The starting design is a 64-residue minibinder whose two helices, joined by a loop, lie against a bacterial WHG domain-containing protein.

Target sequence: MASASGLSTMVVYSHFGGIPELIRAVVDHGFAELDRAFARVPVTEDPVADLCAQSLTCRRVACENPHLYDLMFGLSTRATYRPISDSAARLSGRSPAFRGAYAHVAEACARLVNSGRVRPEDPEVVAAQLWSFVHGYISLELADHFVDFDDSVTQVLLPMGVNLVVGMGDELDRARASHEAGARLYDSIWPS

Starting design: SLEEILKMLREYRKENDKDLQEFFEEDDETGEYGLTDEEKKEMIEESKEFFDSVEELFIKIINS

The predicted pose of the binder on its target:
């Protein structure tokens, strides 16, 4: 005899095939918005400044819609809305919307590595490290972990970006100047 | 649009509620599972909690 919980899951499953697709559509909307925001960051001769502007842009998108950001990057809704095919999926690809947004960061990281400012590294590894650091910062900021700082962007996010690229081989004064230039680039894209 | 997705979610919820009620009526006639009133209430509450949480999330995203 089946349990009531098992039977409810079976009935919901007969129509449930649409719910994961609706959640994925919302997530894809979020990555399309991020892609469009990143597209406004120009390619300059300073890839560290470009990456800094991208980091600030990502933060802006997240702050404008924290609930959408949490759905895109959080784990709590994944446990609730597991896609039917993902646990058995043989395809390892991310959605086209995700790949579109991520490509901006990956391309800037390739320019950083090719510039010789940092040690020769796999640009995909560099991008993964920067992606991890920026989203870790944003997640903590949105959860109010930094409310005791006067300005967590200038006290935490930007100095951590400097430390990371210096750790990869960049020169400290140059990395600081590039982050200042990146902040000015960001302000020129979103005045006010 | 996100509003269209929320509308689709609400339509999907209506269909799910209808199917759950038809399932209870069919079991009442056949006795296949022998669902008690308490088991039916539990299944209804689980469905309600799931859809309420998803609708609340979509509404928060839309209203941000």
């Amino acid at each position: 005899m089946a349990s009531a919980s098992g039977l409810s899951t079976m009935v919901v499953y007969s129509h449930f095939g649409g719910i994961p697709e609706l959640i994925r559509a919302v997530v894809d909307h979020g990555f399309a918005e991020l892609d469009r925001a990143f597209a406004r960051v120009p390619v300059t001769e300073d890839p560290v400044a470009d990456l800094c502007a991208q980091s600030l842009t990502c933060r802006r998108v997240a702050c404008e819609n924290p609930h959408l950001y949490d759905l895109m990057f959080g784990l709590s809704t994944r446990a609730t809305y597991r896609p039917i095919s993902d646990s058995a999926a043989r395809l390892s690809g991310r959605s086209p919307a995700f790949r579109g947004a991520y490509a901006h960061v990956a391309e800037a990281c390739a320019r950083l590595v090719n510039s010789g400012r940092v040690r020769p590294e796999d640009p995909e590894v560099v991008a993964a490290q920067l992606w991890s650091f920026v989203h870790g910062y944003i997640s903590l900021e949105l959860a109010d972990h930094f409310v005791d700082f006067d300005d967590s962007v200038t006290q935490v996010l930007l100095p951590m970006g400097v430390n990371l690229v210096v750790g990869m081989g960049d020169e400290l004064d140059r990395a600081r100047a590039s982050h200042e230039a990146g902040a000015r680039l960001y302000d020129s894209i979103w005045p006010s | 649009s996100l509003e269209e997705i929320l509308k689709m979610l609400r339509e999907y919820r209506k269909e799910n509620d209808k199917d759950l009620q038809e399932f209870f009526e069919e079991d009442d006639e056949t006795g296949e599972y022998g669902l008690t009133d308490e088991e039916k209430k539990e299944m209804i509450e689980e469905s309600k909690e799931f859809f309420d949480s998803v609708e609340e999330l979509f509404i928060k995203i839309i209203n941000s």

All structures and binding outcomes described here are computed predictions, not experimental measurements.

On the binder's first helix, Leu2, Ile5, Met8 and Leu9 cover a target patch formed by Leu22, Ala25, Val26 and His29. Further along, binder Tyr12 rests on target Gly18 and Ile19, and binder Asp19 hydrogen bonds to target His15. The second helix brings Phe50, Phe58 and Ile61 against a largely hydrophobic target surface running from Phe16 and Ile19 to His67 and Leu68. Binder residues in and around the loop meet target Leu7 and its neighbors.

Trial 1 makes the substitution Phe51→Tyr in the binder's second helix, where the phenylalanine only grazes target Ile19. Predicted binding is improved, and the substitution is carried forward. Tyr51 packs against target Phe16 and Ile19, while binder Phe23, Leu35 and Met43 lose contact with target Leu7. Better seating of the ring appears to outweigh those losses.

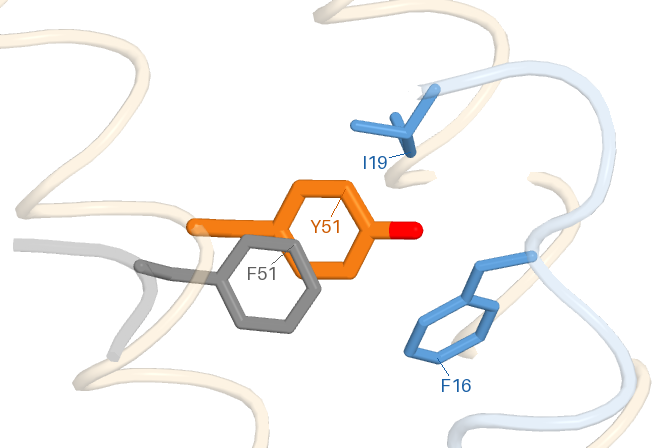
Phe51→Tyr beside target Phe16 and Ile19, with the old side chain in gray, the new one in orange and target residues in blue. The close-ups each come from a single predicted structure, whose polar contacts are dashed; some don't hold up in repeat predictions, and the text doesn't count them.

Trial 2 introduces Tyr12→Asp in the first helix, replacing a ring that lies against target Gly18, Ile19 and Leu22. Computed binding goes down sharply. The variant has no reliable pose, so its contacts cannot be assigned. In this sequence, the small charged side chain presumably does not make up for the lost aromatic packing.

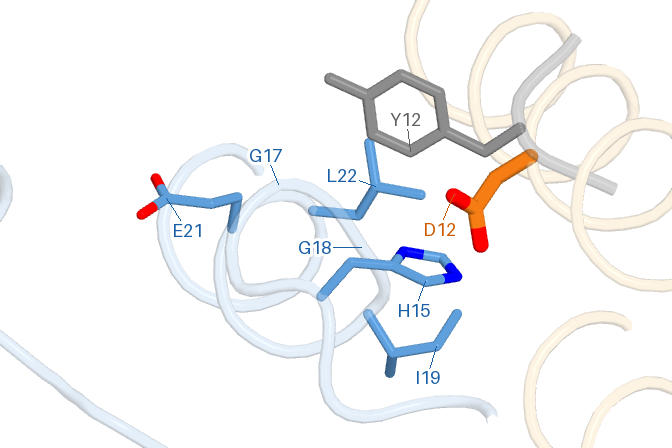
Tyr12→Asp with target His15, Gly18, Ile19 and Leu22.

In trial 3, Ile61→Glu alters a second-helix residue that touches target Val26, His67 and Leu68 and has a backbone hydrogen bond with target Asn65. The calculation strongly disfavors it and yields no dependable placement of the binder. A likely cause is the cost of burying a carboxylate among largely nonpolar side chains.

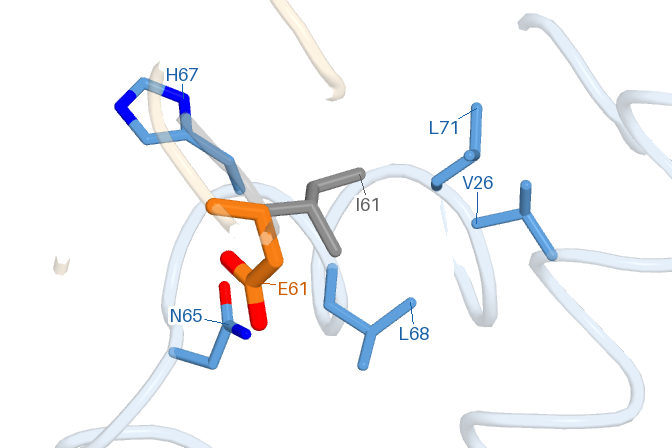
Ile61→Glu laid onto the earlier design's pose, with target Val26, Asn65, His67, Leu68 and Leu71.

Trial 4 tests Phe50→Glu, at a second-helix position that contacts target Phe16 and Ile19. The modelled interaction gets stronger, making Phe51→Tyr + Phe50→Glu the best design so far. Glu50 still touches target Ile19 and forms a salt bridge with target Arg78, and binder Val54 also comes against Ile19. Glutamate probably suits this site because its methylene groups can pack while its charged tip reaches a positive partner.

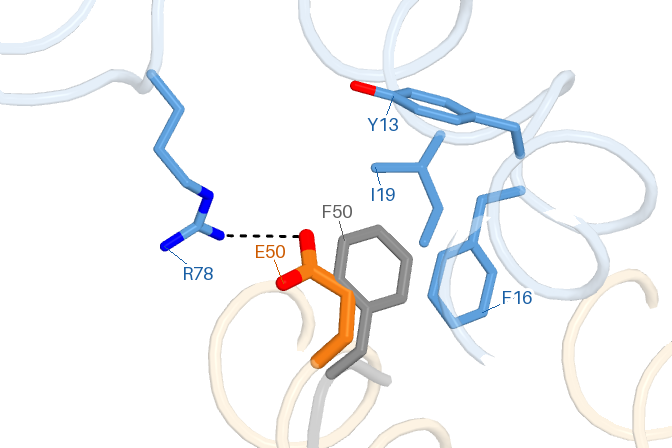
Phe50→Glu with target Tyr13, Phe16, Ile19 and Arg78.

Trial 5 places Leu2→Asn at the start of the first helix, where the leucine leans on target Val26 and His29. The substitution is predicted to be highly deleterious, and the binder's position becomes uncertain. A polar amide is probably a poor replacement for the hydrophobic contact at this end of the helix.

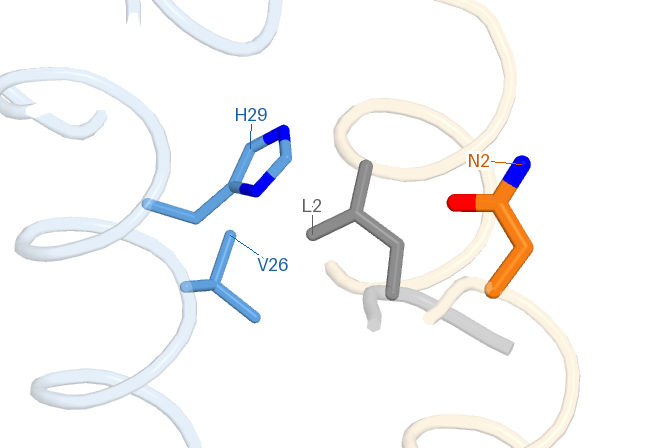
Leu2→Asn laid onto the earlier design's pose, with target Val26 and His29.

Trial 6, Phe58→Trp, enlarges a second-helix ring that sits among target Leu22, Ile23 and Val26. Predicted binding is greatly reduced, with no trustworthy arrangement of the complex. Since tryptophan is also aromatic and largely nonpolar, the likely problem is its size or shape.

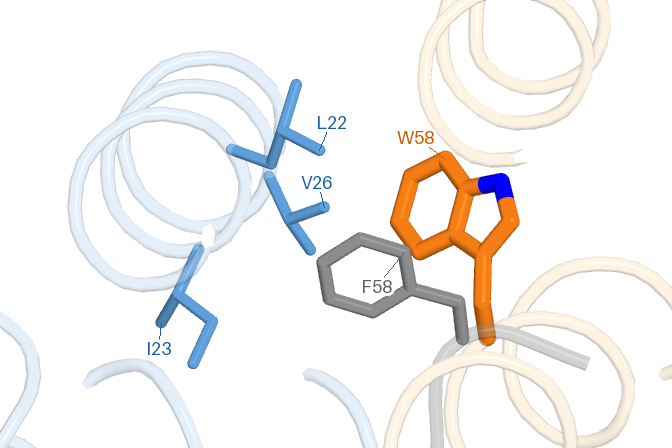
Phe58→Trp with target Leu22, Ile23 and Val26.

Trial 7 makes Leu35→Pro in the binder's loop, at a residue that has no persistent target contact in the best design so far. The change is predicted to be neutral and is not kept. Proline does not engage the target either. The pose shifts, parting binder Asn16, Tyr33 and Met43 from target Phe16, Leu7 and Ser8, respectively, which suggests that these contacts contribute little.

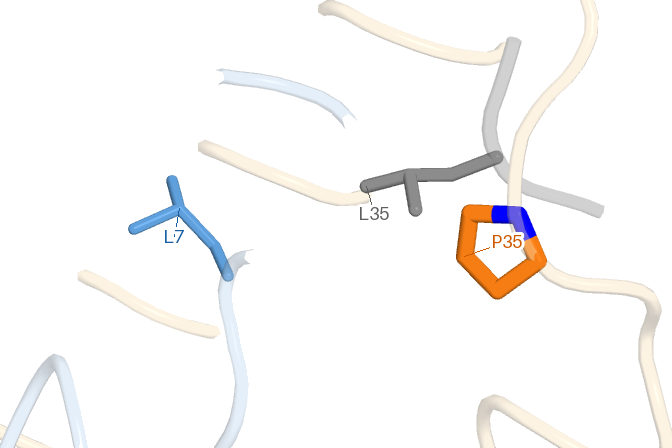
Leu35→Pro with target Leu7.

Trial 8 tries Leu35→Ile at the same unengaged loop position. Computed binding stays about level, and leucine remains. Isoleucine finds no lasting partner, and binder Asn16 again loses its contact with target Phe16. Side-chain shape seems to matter little at a position that is not held against the target.

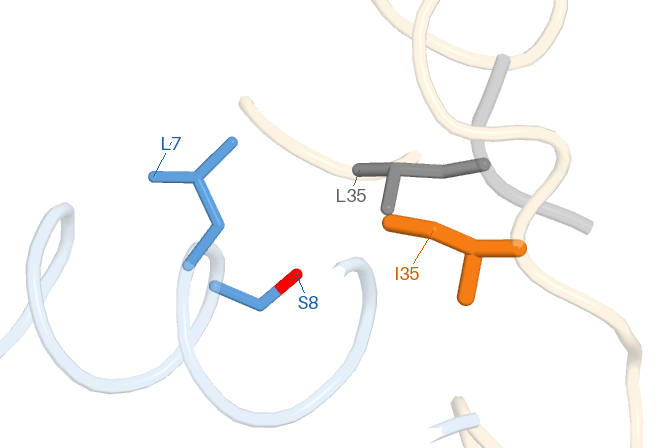
Leu35→Ile with target Leu7 and Ser8.

In trial 9, Ile61→Trp replaces the isoleucine that lies against target Val26, His67 and Leu68. The modelled interaction gets much weaker, and no well-defined complex emerges. Taken with the glutamate variant, this suggests that the site needs a side chain that is both nonpolar and compact.

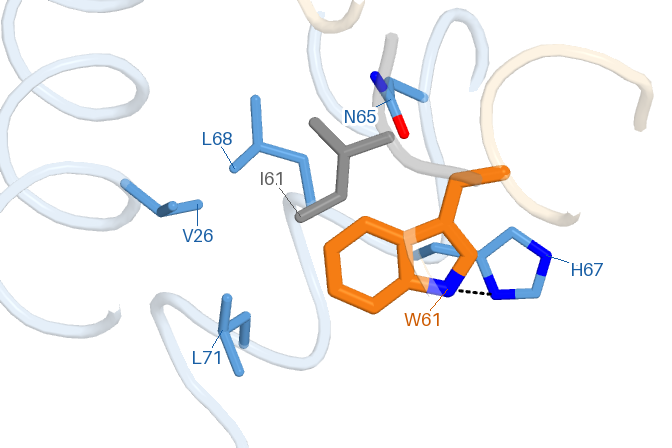
Ile61→Trp with target Val26, Asn65, His67, Leu68 and Leu71.

Trial 10 applies Tyr12→Asp to the best design so far, in which the tyrosine touches target Gly18 and Leu22. Computed binding goes up, and the substitution is carried forward with the two already kept. Asp12 hydrogen bonds to target His15 and to the backbone of target Gly18, against which it also packs. The pose shifts, and binder Asn16 and Leu20 gain hydrogen bonds with target Tyr13. Binder Asn16, Met43 and Ile61 lose their respective contacts with target Phe16, Ser8 and Val26.

The same substitution is strongly disfavored in trial 2, and the only sequence difference between the two variants is Phe50→Glu. Its predicted effect therefore depends on the rest of the binder. One interpretation is that Glu50 permits a pose in which the aspartate's hydrogen bonds more than repay the loss of the ring.

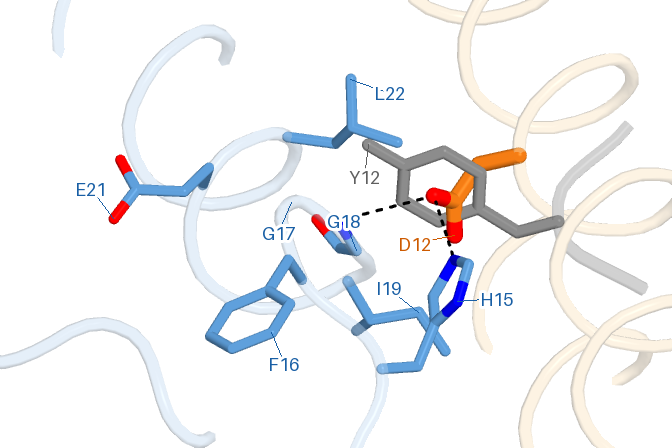
Tyr12→Asp with target His15, Phe16, Gly18, Ile19 and Leu22.

Trial 11, Asp12→Pro, replaces the aspartate that now bonds to target His15 and Gly18. It is heavily disfavored by the calculation, which cannot place the binder with confidence. Proline cannot make the carboxylate's hydrogen bonds and tends to distort a helix, and either effect may contribute.

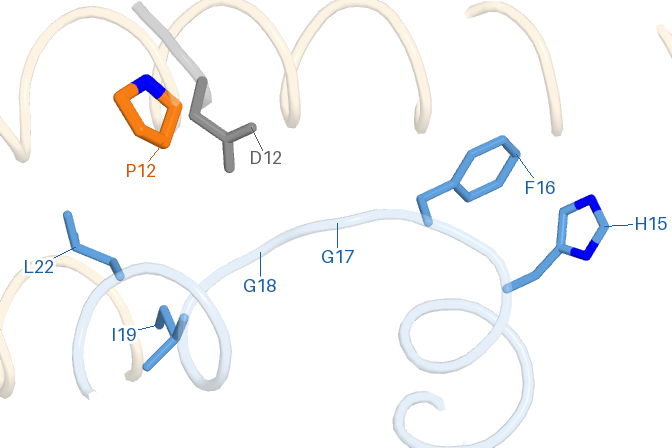
Asp12→Pro with target His15, Phe16, Gly18, Ile19 and Leu22.

Trial 12 makes Tyr33→Ile in the loop, where the tyrosine just brushes target Val12. Predicted binding is essentially unchanged, so Tyr33 stays. Isoleucine has no stable target contact, and the hydrogen bond from binder Asp19 to target His15 disappears. Neither the ring nor that bond appears essential in this setting.

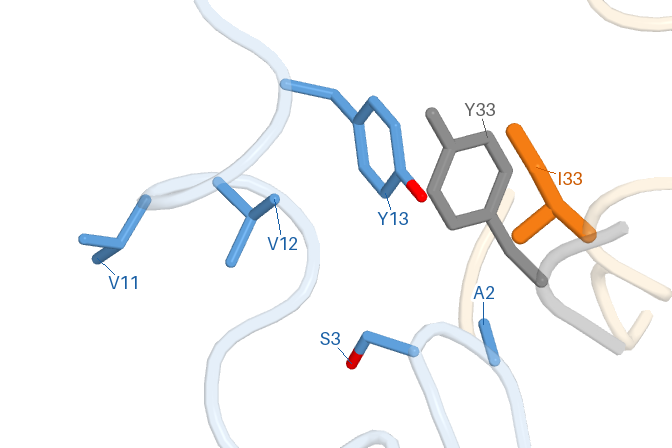
Tyr33→Ile with target Ser3, Val11, Val12 and Tyr13.

In trial 13, Glu42→Asp shortens a second-helix side chain that rests on target Thr9. The calculation is indifferent to the change, which is not adopted. Aspartate no longer holds that contact, implying that it is a minor one.

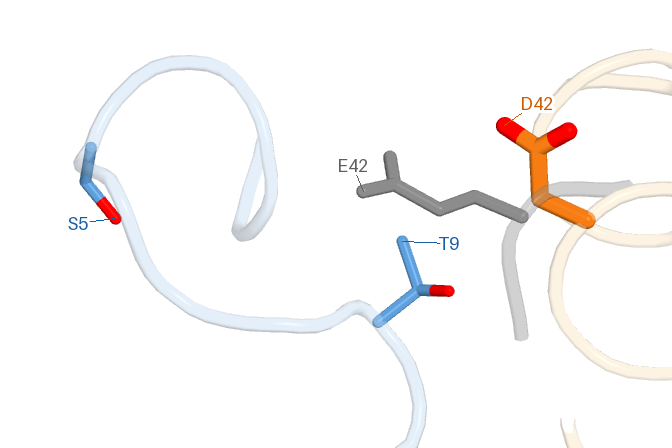
Glu42→Asp with target Ser5 and Thr9.

Trial 14 tests Glu38→Ser early in the second helix, at a residue with no sustained target contact. It is predicted to be neutral, and the best design so far stands. Serine is likewise unengaged, which probably explains why removing the charge has so little effect.

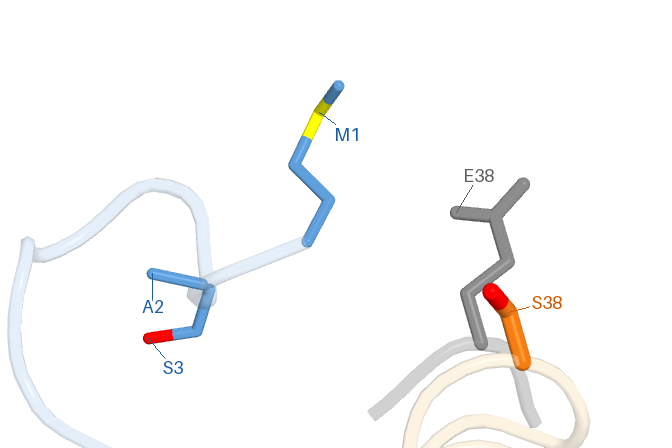
Glu38→Ser with target Met1, Ala2 and Ser3.

Trial 15, Glu38→Asp, shortens the same free side chain while preserving its charge. The modelled interaction is about as strong as before, and glutamate is retained. Aspartate also makes no lasting contact, consistent with a position outside the working interface.

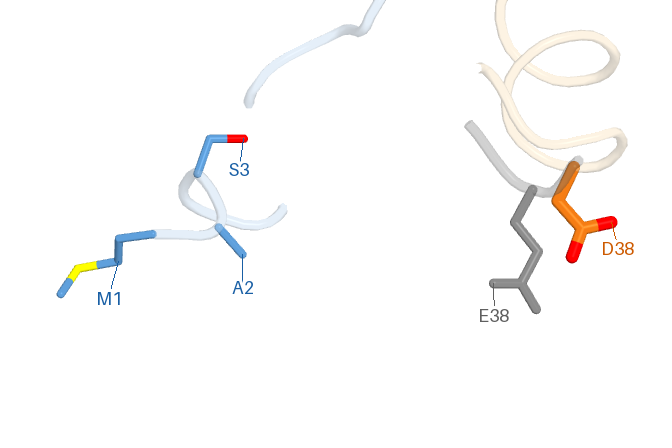
Glu38→Asp with target Met1, Ala2 and Ser3.

Trial 16 introduces Asp19→Pro in the first helix, where the aspartate hydrogen bonds to target His15. Predicted binding is reduced. In a shifted pose, Pro19 touches target Phe16 and binder Val54 reaches target Ile23. However, binder Asp12 loses its bond to target His15 and its packing against Gly18, and binder Asn16 loses its backbone bond with target Tyr13. Because the Asp19 bond is lost without penalty in trial 12, the likelier cause is that proline disturbs the helix and the neighboring polar contacts.

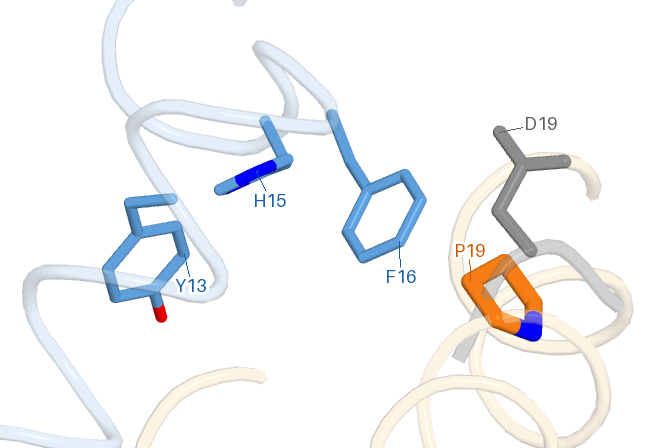
Asp19→Pro with target Tyr13, His15 and Phe16.

Trial 17, Tyr51→Phe, restores the starting residue at a position that packs against target Ile19. The substitution is predicted to be deleterious, so tyrosine is kept. Phenylalanine still touches Ile19, but the pose shifts and binder Asp12 and Asn16 lose the same contacts as in trial 16. The preference agrees with trial 1. The hydroxyl may help set the binder's orientation, although it shows no hydrogen bond to the target and the contacts do not explain how.

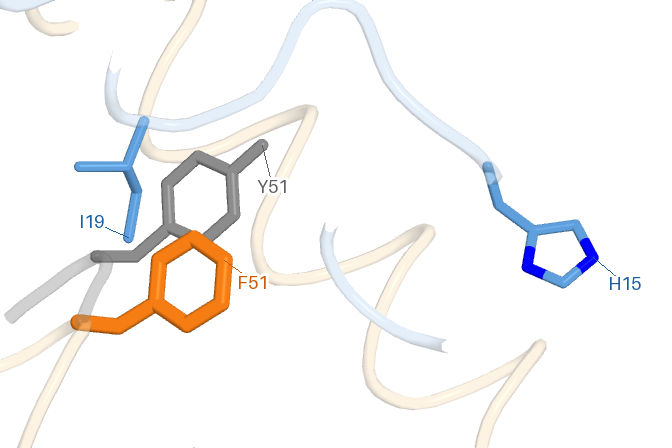
Tyr51→Phe with target His15 and Ile19.

Trial 18 makes Val54→Thr in the second helix, where the valine contacts target Ile19. Computed binding holds roughly steady, and the substitution is not kept. Threonine preserves the contact, probably because it shares valine's branched shape. A new hydrogen bond between binder Glu46 and target Ser8 brings no evident net gain.

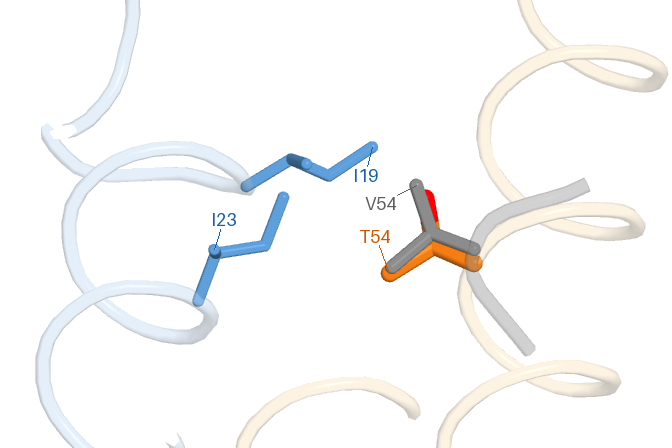
Val54→Thr with target Ile19 and Ile23.

The best design overall is Tyr12→Asp + Phe50→Glu + Phe51→Tyr. Its predicted binding is greatly improved over the start, and its interface is modelled with confidence.

Final design: SLEEILKMLREDRKENDKDLQEFFEEDDETGEYGLTDEEKKEMIEESKEEYDSVEELFIKIINS

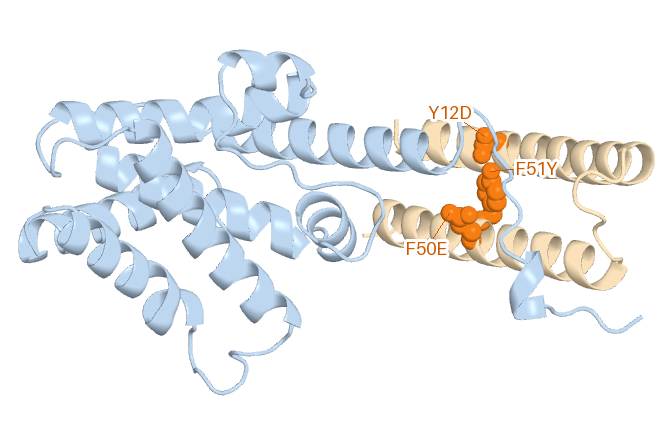
The final complex, with the target in pale blue, the binder in pale orange and the side chains changed by Tyr12→Asp + Phe50→Glu + Phe51→Tyr as orange spheres.

For this target, the predictions favor a closely fitted hydrophobic core. Binder Leu2, Ile5, Met8, Leu9 and Phe58 cover the target helix from Leu22 to His29, and binder Ile61 meets target His67 and Leu68. Among the residues tried, the calculation prefers leucine at binder position 2, phenylalanine at 58 and isoleucine at 61. Around target Ile19, it favors tyrosine at binder position 51 and accepts valine or threonine at 54. It also favors glutamate at 50, although the salt bridge to target Arg78 seen on its introduction is not among the final contacts.

Beside this core, the predictions favor hydrogen bonds to target Tyr13, His15 and Gly18, made by binder Asp12, Asn16, Asp19 and Leu20. Aspartate at position 12 is favored with Glu50 present and strongly disfavored with Phe50. Binder positions 33, 35, 38 and 42 tolerate the substitutions tried but offer no predicted gain. The changes to avoid, by these predictions, are a polar or charged side chain at binder position 2 or 61, tryptophan at 58 or 61, and proline at 12 or 19 in the first helix.